Researcher: The target is the quinol monooxygenase YgiN from Bacteroidota: MHIYLTAFIKAAPGKEAALKDFLLNMVSESKKEAACLRYDLQEEVGQPGSFIFHELWESEEGLTAHNSTPHIKAFAAEAPNLLGAPVQIIKGHLVTK

The starting binder is a nanobody: EVQLQASGGGLVQAGGSLRLSCAASGSDFFRYSMAWYRQSPGKERELVAKSMFGKTNYADSVKGRFTISNDAAKNTVDLQMNSLKPEDTAVYYCNAQVAPYPSADGELYDVWGQGTQVTVSS

Structure prediction before any mutation:
């Protein structure tokens, strides 16, 4: 069952560019995962440093493996340096056909 | 499970320096804050330094002498203590506020490390 995931990530003041660069590298690494069907990064209009991920994963197993990758662990370790708020994650299923 | 291990304590002469290190281990957690607390005999545990969401706060008694830093590559939070005084003698504890991932509610909880003794001789 495909897993839709939306994440909201906000930079600490003054860390907007550093976070963006980090997240762009994370996009590049995540797209190499076989289970990754979508990994789009957006920045909220009018809100520099407020980022949105739109992700699609082939399976729950694929998403679980993703959470244990070196690039996700590196992001978790950088959180104290880069983030201005807790990461928010929402998993959903498709209700349209 | 997130675990914190503090190290780097010891005996040092007044005016000297020490570097404390707090290593985090575990998986599937974000660390959002790192802090150092200390407790002297007969006193309550007090905040020494805290870094969270781009802000760093120090106790007045250590400002300009102590520096907290996060080393993401080593997954440690360090406390550089310079110009040490006998009144800095205490057991130092590291603390982090963490949340599991994936998490929908963003609830944070505290994790504490074991203390490390710092003794500053006059």
């Amino acid at each position: 069952m495909h897993i839709y995931l939306t994440a909201f990530i906000k930079a600490a003041p003054g860390k907007e560019a550093a976070l963006k660069d980090f997240l762009l590298n994370m996009v590049s690494e995540s797209k190499k995962e076989a289970a990754c069907l979508r990994y789009d990064l957006q920045e909220e209009v009018g809100q520099p440093g407020s980022f949105i991920f739109h992700e699609l994963w082939e399976s729950e197993e694929g998403l679980t493996a993703h959470n244990s990758t070196p690039h996700i662990k590196a992001f978790a370790a950088e959180a104290p340096n880069l983030l201005g708020a807790p990461v928010q994650i929402i998993k959903g299923h498709l209700v349209t056909k | 499970e997130v675990q914190l291990q503090a190290s780097g304590g010891g005996l040092v002469q007044a005016g000297g320096s020490l570097r404390l290190s707090c290593a985090a281990s575990g998986s599937d957690f974000f660390r959002y804050s790192m802090a150092w607390y200390r407790q002297s005999p007969g006193k309550e545990r007090e905040l020494v330094a805290k870094s969270m969401f781009g802000k760093t706060n120090y106790a007045d008694s250590v400002k300009g002498r102590f520096t907290i830093s996060n080393d993401a590559a080593k997954n440690t939070v360090d406390l550089q203590m310079n110009s040490l005084k006998p009144e800095d003698t205490a057991v130092y504890y590291c603390n982090a506020q963490v949340a599991p991932y994936p998490s929908a509610d963003g609830e944070l909880y505290d994790v504490w490390g074991q203390g490390t003794q710092v003794t500053v001789s006059s």

Where do they meet?

Modeller: Mainly along a helical stretch of the target and the loop that follows. In the binder's CDR1, Phe30 rests on target Phe75, Ala76 and Val87, with Arg31 and Tyr32 making contacts nearby. CDR2's Phe53 covers target Gly84 to Pro86, and CDR3's Tyr101 meets target Asn67 and Ile72. Framework residues Asn70 and Ala72 also touch the target. Numbering runs sequentially along each chain, without an antibody scheme. Every structure and outcome here is predicted, and none is measured.

Researcher: Call the best design so far the parent. True or false: a binder with Phe30Tyr, Arg31Ile and Ala104Phe would outperform it.

Modeller: False, it is predicted to fall far short, with no reliable placement on the target. The replacements add a hydroxyl at Phe30's nonpolar contact, remove the arginine lying on target Pro80, and add CDR3 bulk near target Ile89. Any of these could be responsible.

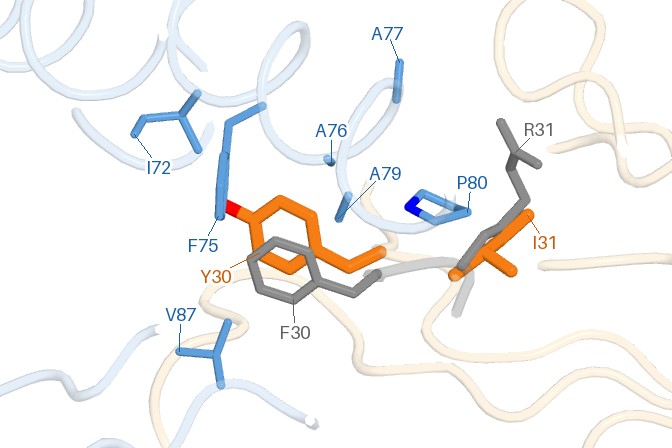
Phe30Tyr and Arg31Ile near target Phe75, Pro80 and Val87, with old side chains gray, new ones orange and target residues blue. Each close-up shows one of several predicted models, with close polar atoms joined by dashes; only those that persist from model to model count as bonds in the text.

Researcher: Is the binder worse after Phe53Met and Gly54Ser?

Modeller: Yes, far worse in the prediction, and no dependable pose emerges. Flexible methionine may cover target Gly84, Ala85 and Pro86 less well than a flat ring, while serine may crowd the spot where glycine grazes target Ala12 and Leu83.

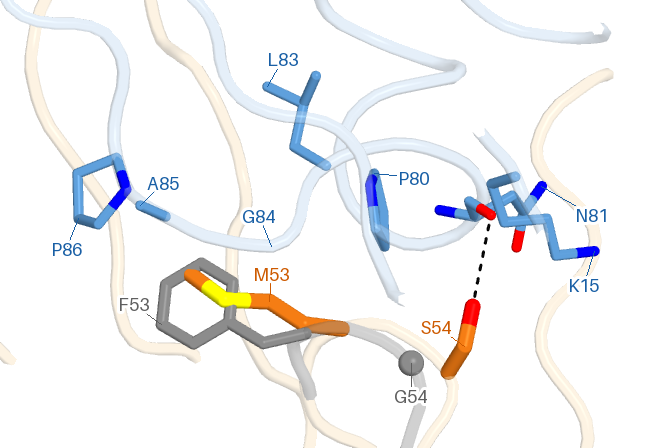
Phe53Met and Gly54Ser beside target Leu83 to Pro86.

Researcher: What do Arg31Leu, Tyr32Leu and Pro102Leu do to affinity?

Modeller: They sharply reduce predicted affinity and leave the pose uncertain. The parent's Tyr32 lies against target Ala79, Leu83 and Pro86 and hydrogen-bonds to Val87's backbone. Leucine cannot make that bond, but losing Arg31 or CDR3's rigid proline could matter as much.

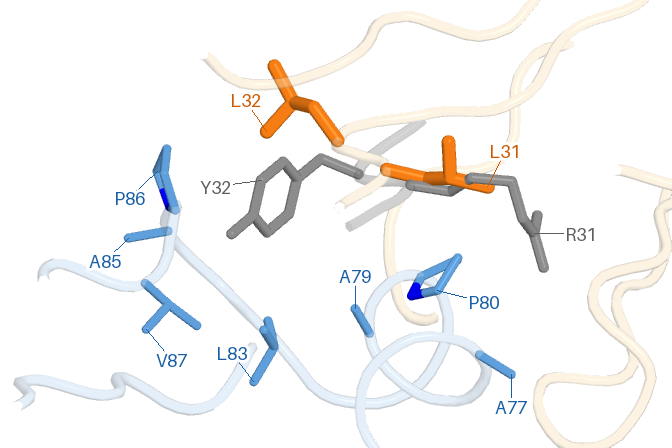
Tyr32Leu and Arg31Leu, overlaid on the parent's pose, near target Pro80, Pro86 and Val87.

Researcher: Do Phe29Tyr, Tyr32Asn, Pro102Ser and Asp105Asn improve binding?

Modeller: Yes, predicted binding improves, and this design becomes the parent. Asn32 gives up tyrosine's packing and hydrogen bond, merely brushing target Pro86, and binder Tyr101 loses its bond to target Asn67. However, binder Met34 now reaches target Pro80, and Phe53 reaches target Leu83. Perhaps a smaller residue 32 lets them settle closer, though no replacement is isolated. Binder position 29 still grazes target Ala76, while Ser102 and Asn105 make no lasting contact.

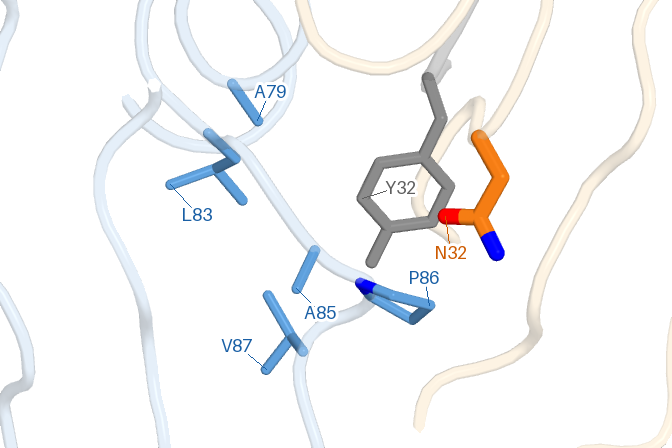
Tyr32Asn beside target Ala79, Leu83, Pro86 and Val87.

Researcher: True or false: Asn32Phe, Ser103Gly, Ala104Phe and Tyr109Asp would beat this parent.

Modeller: False, predicted binding is much weaker. Phe32 gains contact with target Leu83, Pro86 and Val87, and Phe104 with target Ile90. But the binder shifts, losing Met34's contact with target Pro80 and Phe53's with Leu83. The added rings may displace more useful packing.

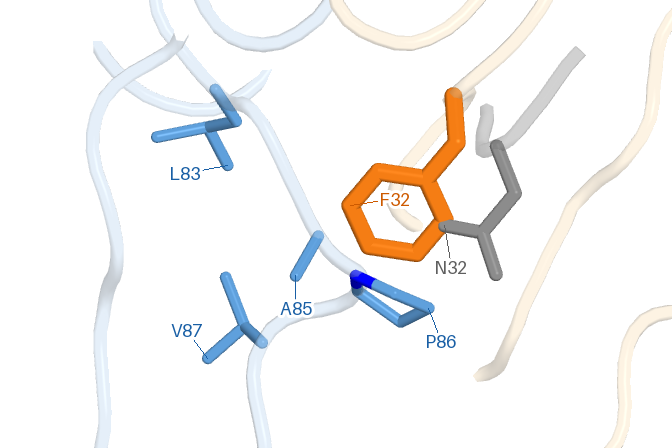
Asn32Phe beside target Leu83, Pro86 and Val87.

Researcher: Is binding worse with Arg31Gln, Asn32Ser, Phe53Pro and Tyr101Phe?

Modeller: Yes, it is predicted to be far worse, without a trustworthy pose. All three CDRs change. One suspect is Pro53, which constrains the backbone and removes the aromatic ring covering target Leu83 to Pro86.

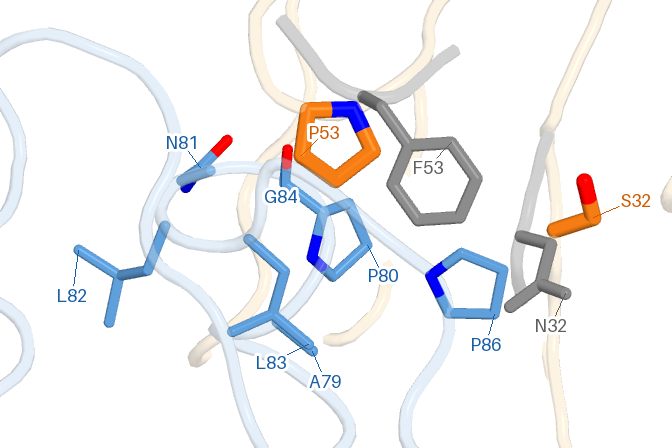
Phe53Pro and Asn32Ser, overlaid on the parent's pose, near target Leu83, Gly84 and Pro86.

Researcher: What do Arg31Lys and Leu108Gly do to affinity?

Modeller: They greatly reduce predicted affinity, and the pose becomes unreliable. The parent's contacts don't explain this: Arg31 only skims target Ala77 and Pro80, lysine keeps its charge, and CDR3's Leu108 has no stable target contact.

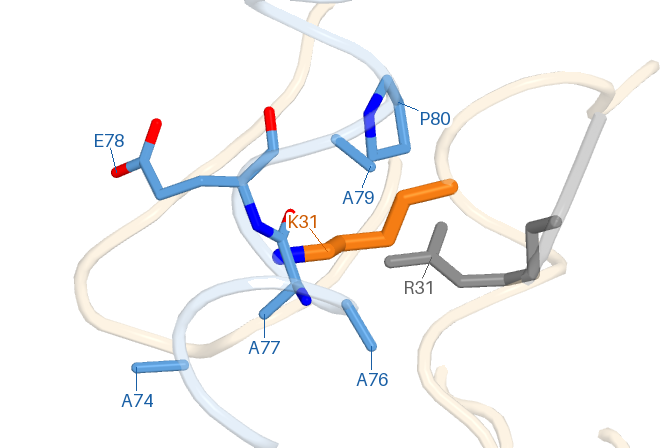
Arg31Lys, overlaid on the parent's pose, near target Ala77 and Pro80.

Researcher: Do Asp28Leu, Tyr29Thr and Phe30Tyr improve binding?

Modeller: No, modelled binding is far worse, with no convincing placement. The parent's Asp28 and Tyr29 touch the target lightly, whereas Phe30 sits against target Phe75, Ala76 and Val87. Burying a hydroxyl there without a partner could be costly, although the neighbouring replacements may contribute.

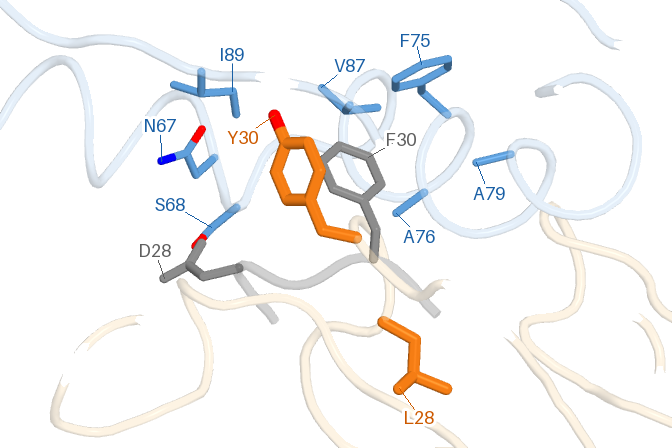
Phe30Tyr and Asp28Leu, overlaid on the parent's pose, near target Asn67, Phe75 and Val87.

Researcher: True or false: Phe30Pro, Asn32Arg and Tyr101Asp would outperform the parent.

Modeller: False, the prediction is far poorer and the pose unresolved. Two interface rings disappear together: Phe30 from the patch around target Phe75, and Tyr101 from target Asn67 and Ile72. Short, charged aspartate seems a poor partner for isoleucine.

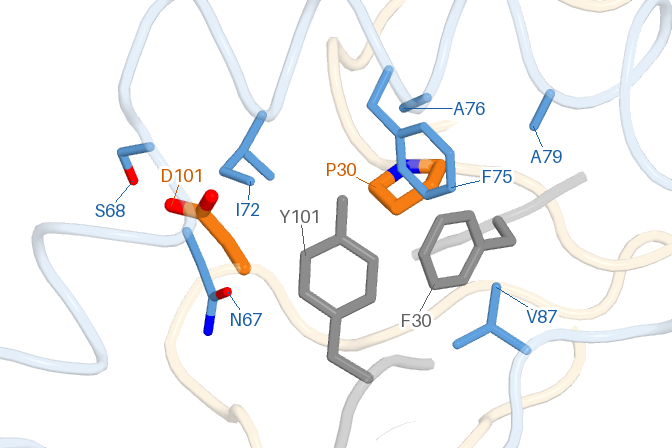
Phe30Pro and Tyr101Asp near target Asn67, Ile72, Phe75 and Val87.

Researcher: Is the binder worse after Ser27Thr, Asp28Asn, Phe53Tyr and Tyr101Arg?

Modeller: Yes, much worse by prediction, with no clear pose. The CDR1 replacements are mild changes at light contacts. Likelier causes are the new hydroxyl by the target's Leu83 to Pro86 loop and the charge near target Ile72.

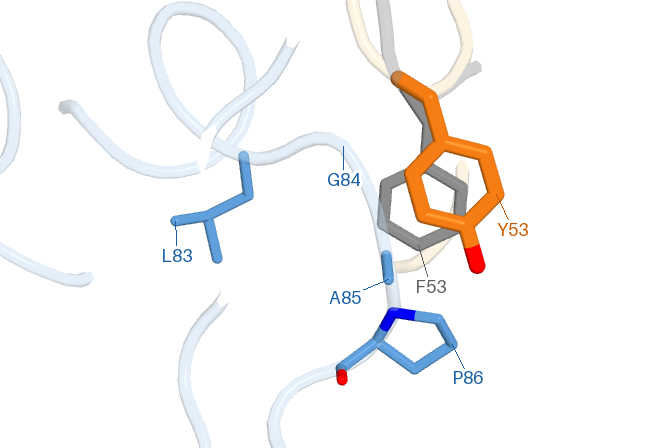
Phe53Tyr, overlaid on the parent's pose, beside target Leu83 to Pro86.

Researcher: How do Asp28Tyr, Tyr29His and Met34Leu affect affinity?

Modeller: Computed affinity drops steeply, and no credible complex forms. Branched leucine may not reproduce Met34's reach to target Pro80, and tyrosine may be too bulky where Asp28 brushes target Asn67 and Ser68.

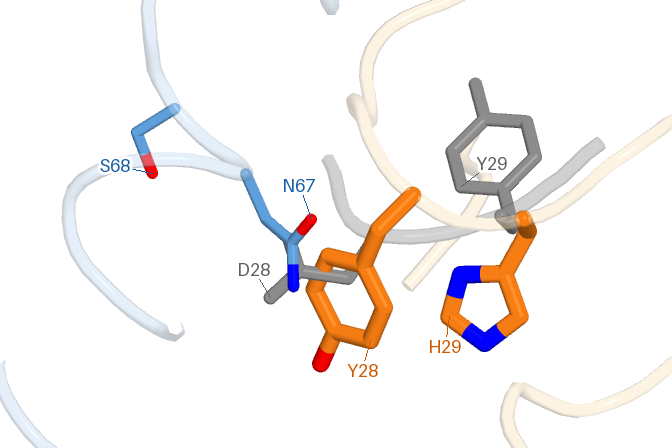
Asp28Tyr and Tyr29His near target Asn67 and Ser68.

Researcher: Do Ser27Asp, Tyr29Trp and Gly54Pro improve binding?

Modeller: No, they make predicted binding far worse and the placement doubtful. All three parent residues touch the target only lightly, so contacts explain little. Proline at 54 might bend CDR2 enough to disturb the adjacent Phe53.

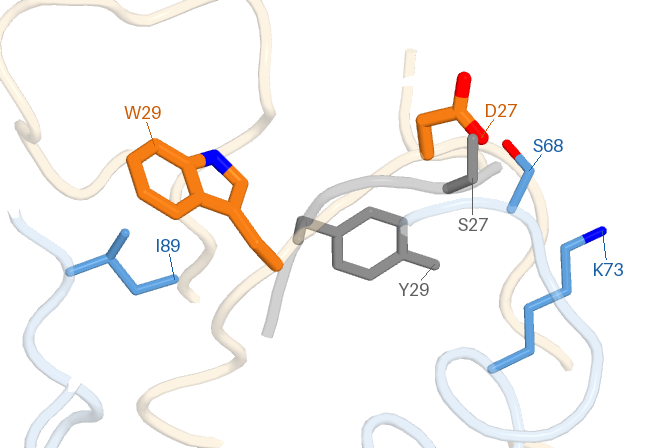
Ser27Asp and Tyr29Trp, overlaid on the parent's pose, near target Ser68, Lys73 and Ile89.

Researcher: True or false: Arg31Lys, Asn32Asp and Phe53Leu would beat the parent.

Modeller: False, the design is expected to bind far less well and has no secure pose. Leucine is hydrophobic but lacks the flat face Phe53 presents to the target loop. Asp32 also brings a charge near target Pro86, which may be unfavourable.

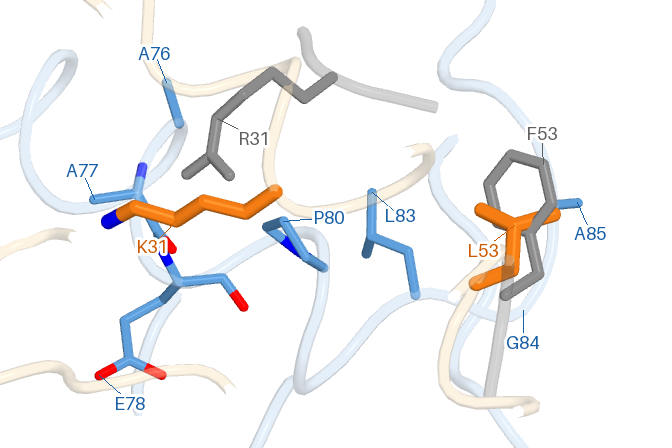
Phe53Leu and Arg31Lys, overlaid on the parent's pose, near target Ala77, Pro80 and Leu83.

Researcher: Is binding worse with Asp28Ile, Phe53Asn, Tyr101Arg and Ala104Ser?

Modeller: Yes, far worse as modelled, with the pose undetermined. Polar side chains replace the rings on the target's Leu83 to Pro86 loop and Ile72, plausibly weakening both largely nonpolar contacts.

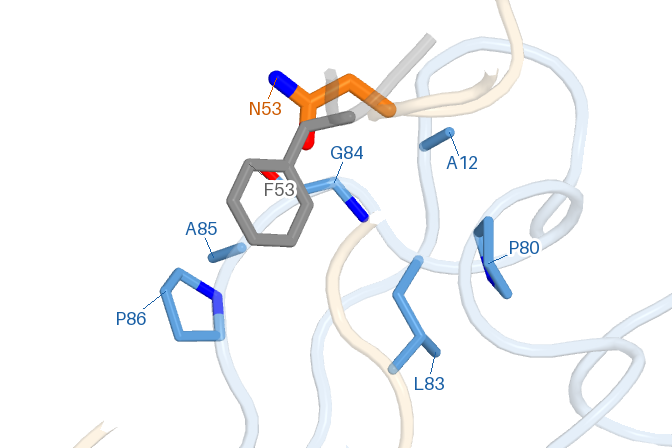
Phe53Asn beside target Leu83, Gly84, Ala85 and Pro86.

Researcher: What do Asp28Gly, Met52Glu and Tyr101Phe do to affinity?

Modeller: They raise predicted affinity, making this the new parent. Phe101 keeps the packing on target Asn67 and Ile72, suggesting that the hydroxyl is dispensable. Gly28 just grazes target Asn67, and position 52 in CDR2 still makes no persistent contact. Elsewhere, binder Ser27 now rests on target Lys73, and Phe30 extends to target Ala79. Glycine may let CDR1 fit more closely, but the gain belongs to the three replacements together.

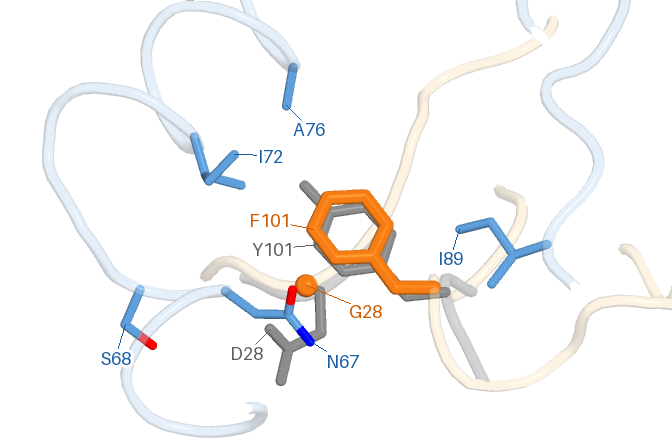
Tyr101Phe and Asp28Gly near target Asn67, Ser68 and Ile72.

Researcher: Do Arg31Lys and Leu108Gly improve binding on this parent?

Modeller: Yes, predicted binding improves, and both carry forward. Arg31 skims target Ala76, Ala77 and Pro80, Lys31 skims only Pro80, and position 108 has no lasting contact either way, so contacts don't explain the gain. The same pair does far worse on the previous parent, so its effect depends on the background provided by Gly28, Glu52 and Phe101.

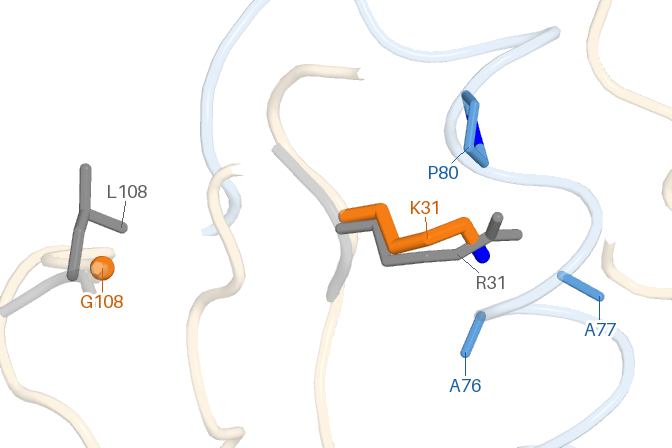
Arg31Lys and Leu108Gly, with target Ala76, Ala77 and Pro80.

Researcher: True or false: Ser27Thr, Tyr29Ser and Asn32Leu would outperform the parent.

Modeller: False, it is predicted to underperform badly. Thr27 keeps the contact with target Lys73, and Ser29 still grazes target Ala76. Leu32 and Lys31 now press against target Pro86 and Pro80 respectively, but Phe30 loses target Ala79. Filling position 32 may compromise Phe30's fit, though these modest changes hardly explain so large a drop.

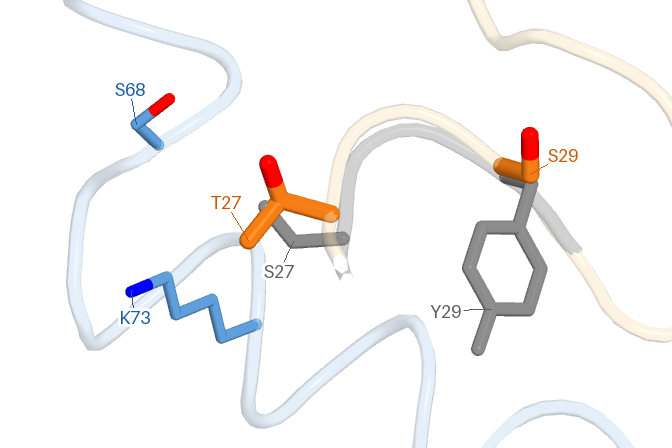
Ser27Thr and Tyr29Ser near target Ser68 and Lys73.

Researcher: Is the binder worse after Tyr29Phe, Phe30Met and Asn32Ala?

Modeller: Yes, predicted binding is far worse. Met30 retains target Val87 but loses Phe75, Ala76 and Ala79. Ala32 makes no stable contact, and binder Ala72 loses target Ala77. New hydrogen bonds, from Ser27 to target Ser68 and between the backbones of Gly28 and target Asn67, apparently cannot repay the lost packing.

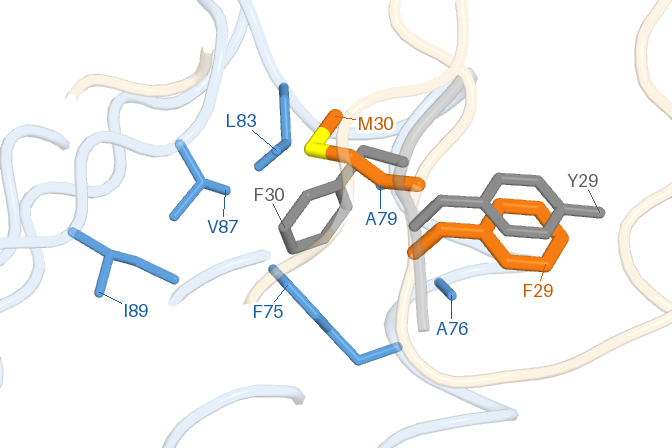
Phe30Met and Tyr29Phe near target Phe75, Ala76, Ala79 and Val87.

Researcher: What do Phe53Trp, Gly54Phe, Phe101Leu and Ser103Tyr do to affinity?

Modeller: They lower predicted affinity greatly. Trp53 adds target Ala79 and Pro80 to the loop contacts, and Phe54 lies on target Ala12. Meanwhile, Leu101 keeps target Asn67 but loses Ile72, and position 103 no longer brushes target Ile89. The CDR3 losses may outweigh the gains, or the bulkier CDR2 may be strained.

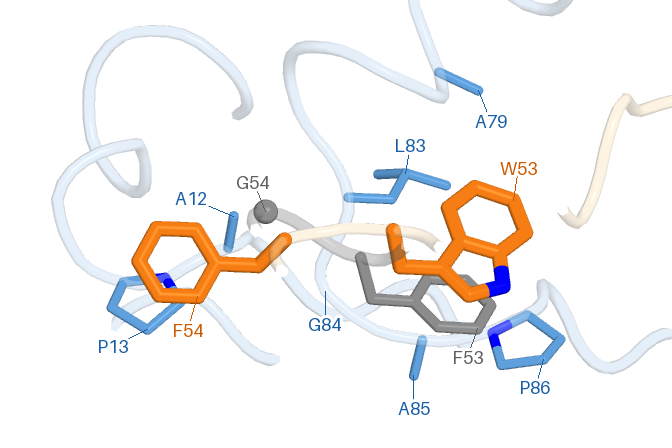
Phe53Trp and Gly54Phe near target Ala12, Ala79 and Leu83 to Pro86.

Researcher: Which design is best overall?

Modeller: The one combining Phe29Tyr, Tyr32Asn, Pro102Ser and Asp105Asn with Asp28Gly, Met52Glu and Tyr101Phe, then Arg31Lys and Leu108Gly. It has a confidently modelled interface and is predicted to bind far better than the start. Its sequence is: EVQLQASGGGLVQAGGSLRLSCAASGSGYFKNSMAWYRQSPGKERELVAKSEFGKTNYADSVKGRFTISNDAAKNTVDLQMNSLKPEDTAVYYCNAQVAPFSSANGEGYDVWGQGTQVTVSS

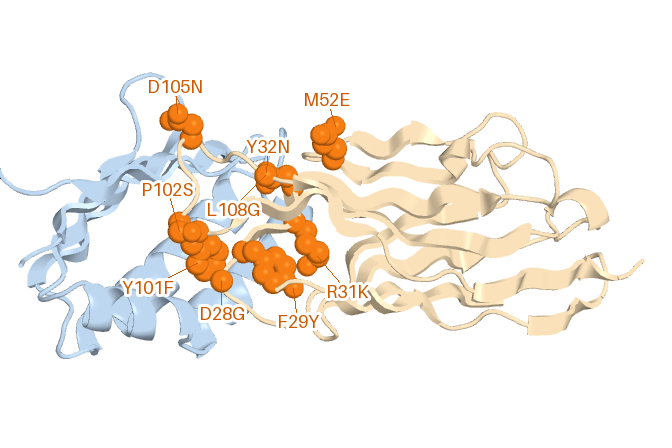
The whole final complex, with the target pale blue, the binder pale orange and side chains that differ from the start as orange spheres.

Researcher: What does this target want from a binder?

Modeller: The predictions favor three phenylalanines on largely nonpolar surfaces: Phe30 on target Phe75, Ala76, Ala79 and Val87, Phe53 on target Leu83 to Pro86, and Phe101 on target Asn67 and Ile72. Around them, binder Ser27 meets target Lys73. Framework Asn70 lies on target Pro80 and hydrogen-bonds to target Asn81 and the Ala77 backbone, while binder Ala72 and Asn75 also rest on Ala77. Those framework positions are never varied, so their preferences are unknown.

The favored background has glycine at binder positions 28 and 54, asparagine at 32 and methionine at 34. The predictions argue against replacing Phe30 or Phe53, even with tyrosine, against charged or aliphatic residues at 101, and against hydrophobic bulk at 32. Because replacements always come in groups, each preference is an inference. Extra contacts appear to offer little when they cost any of the three rings its fit.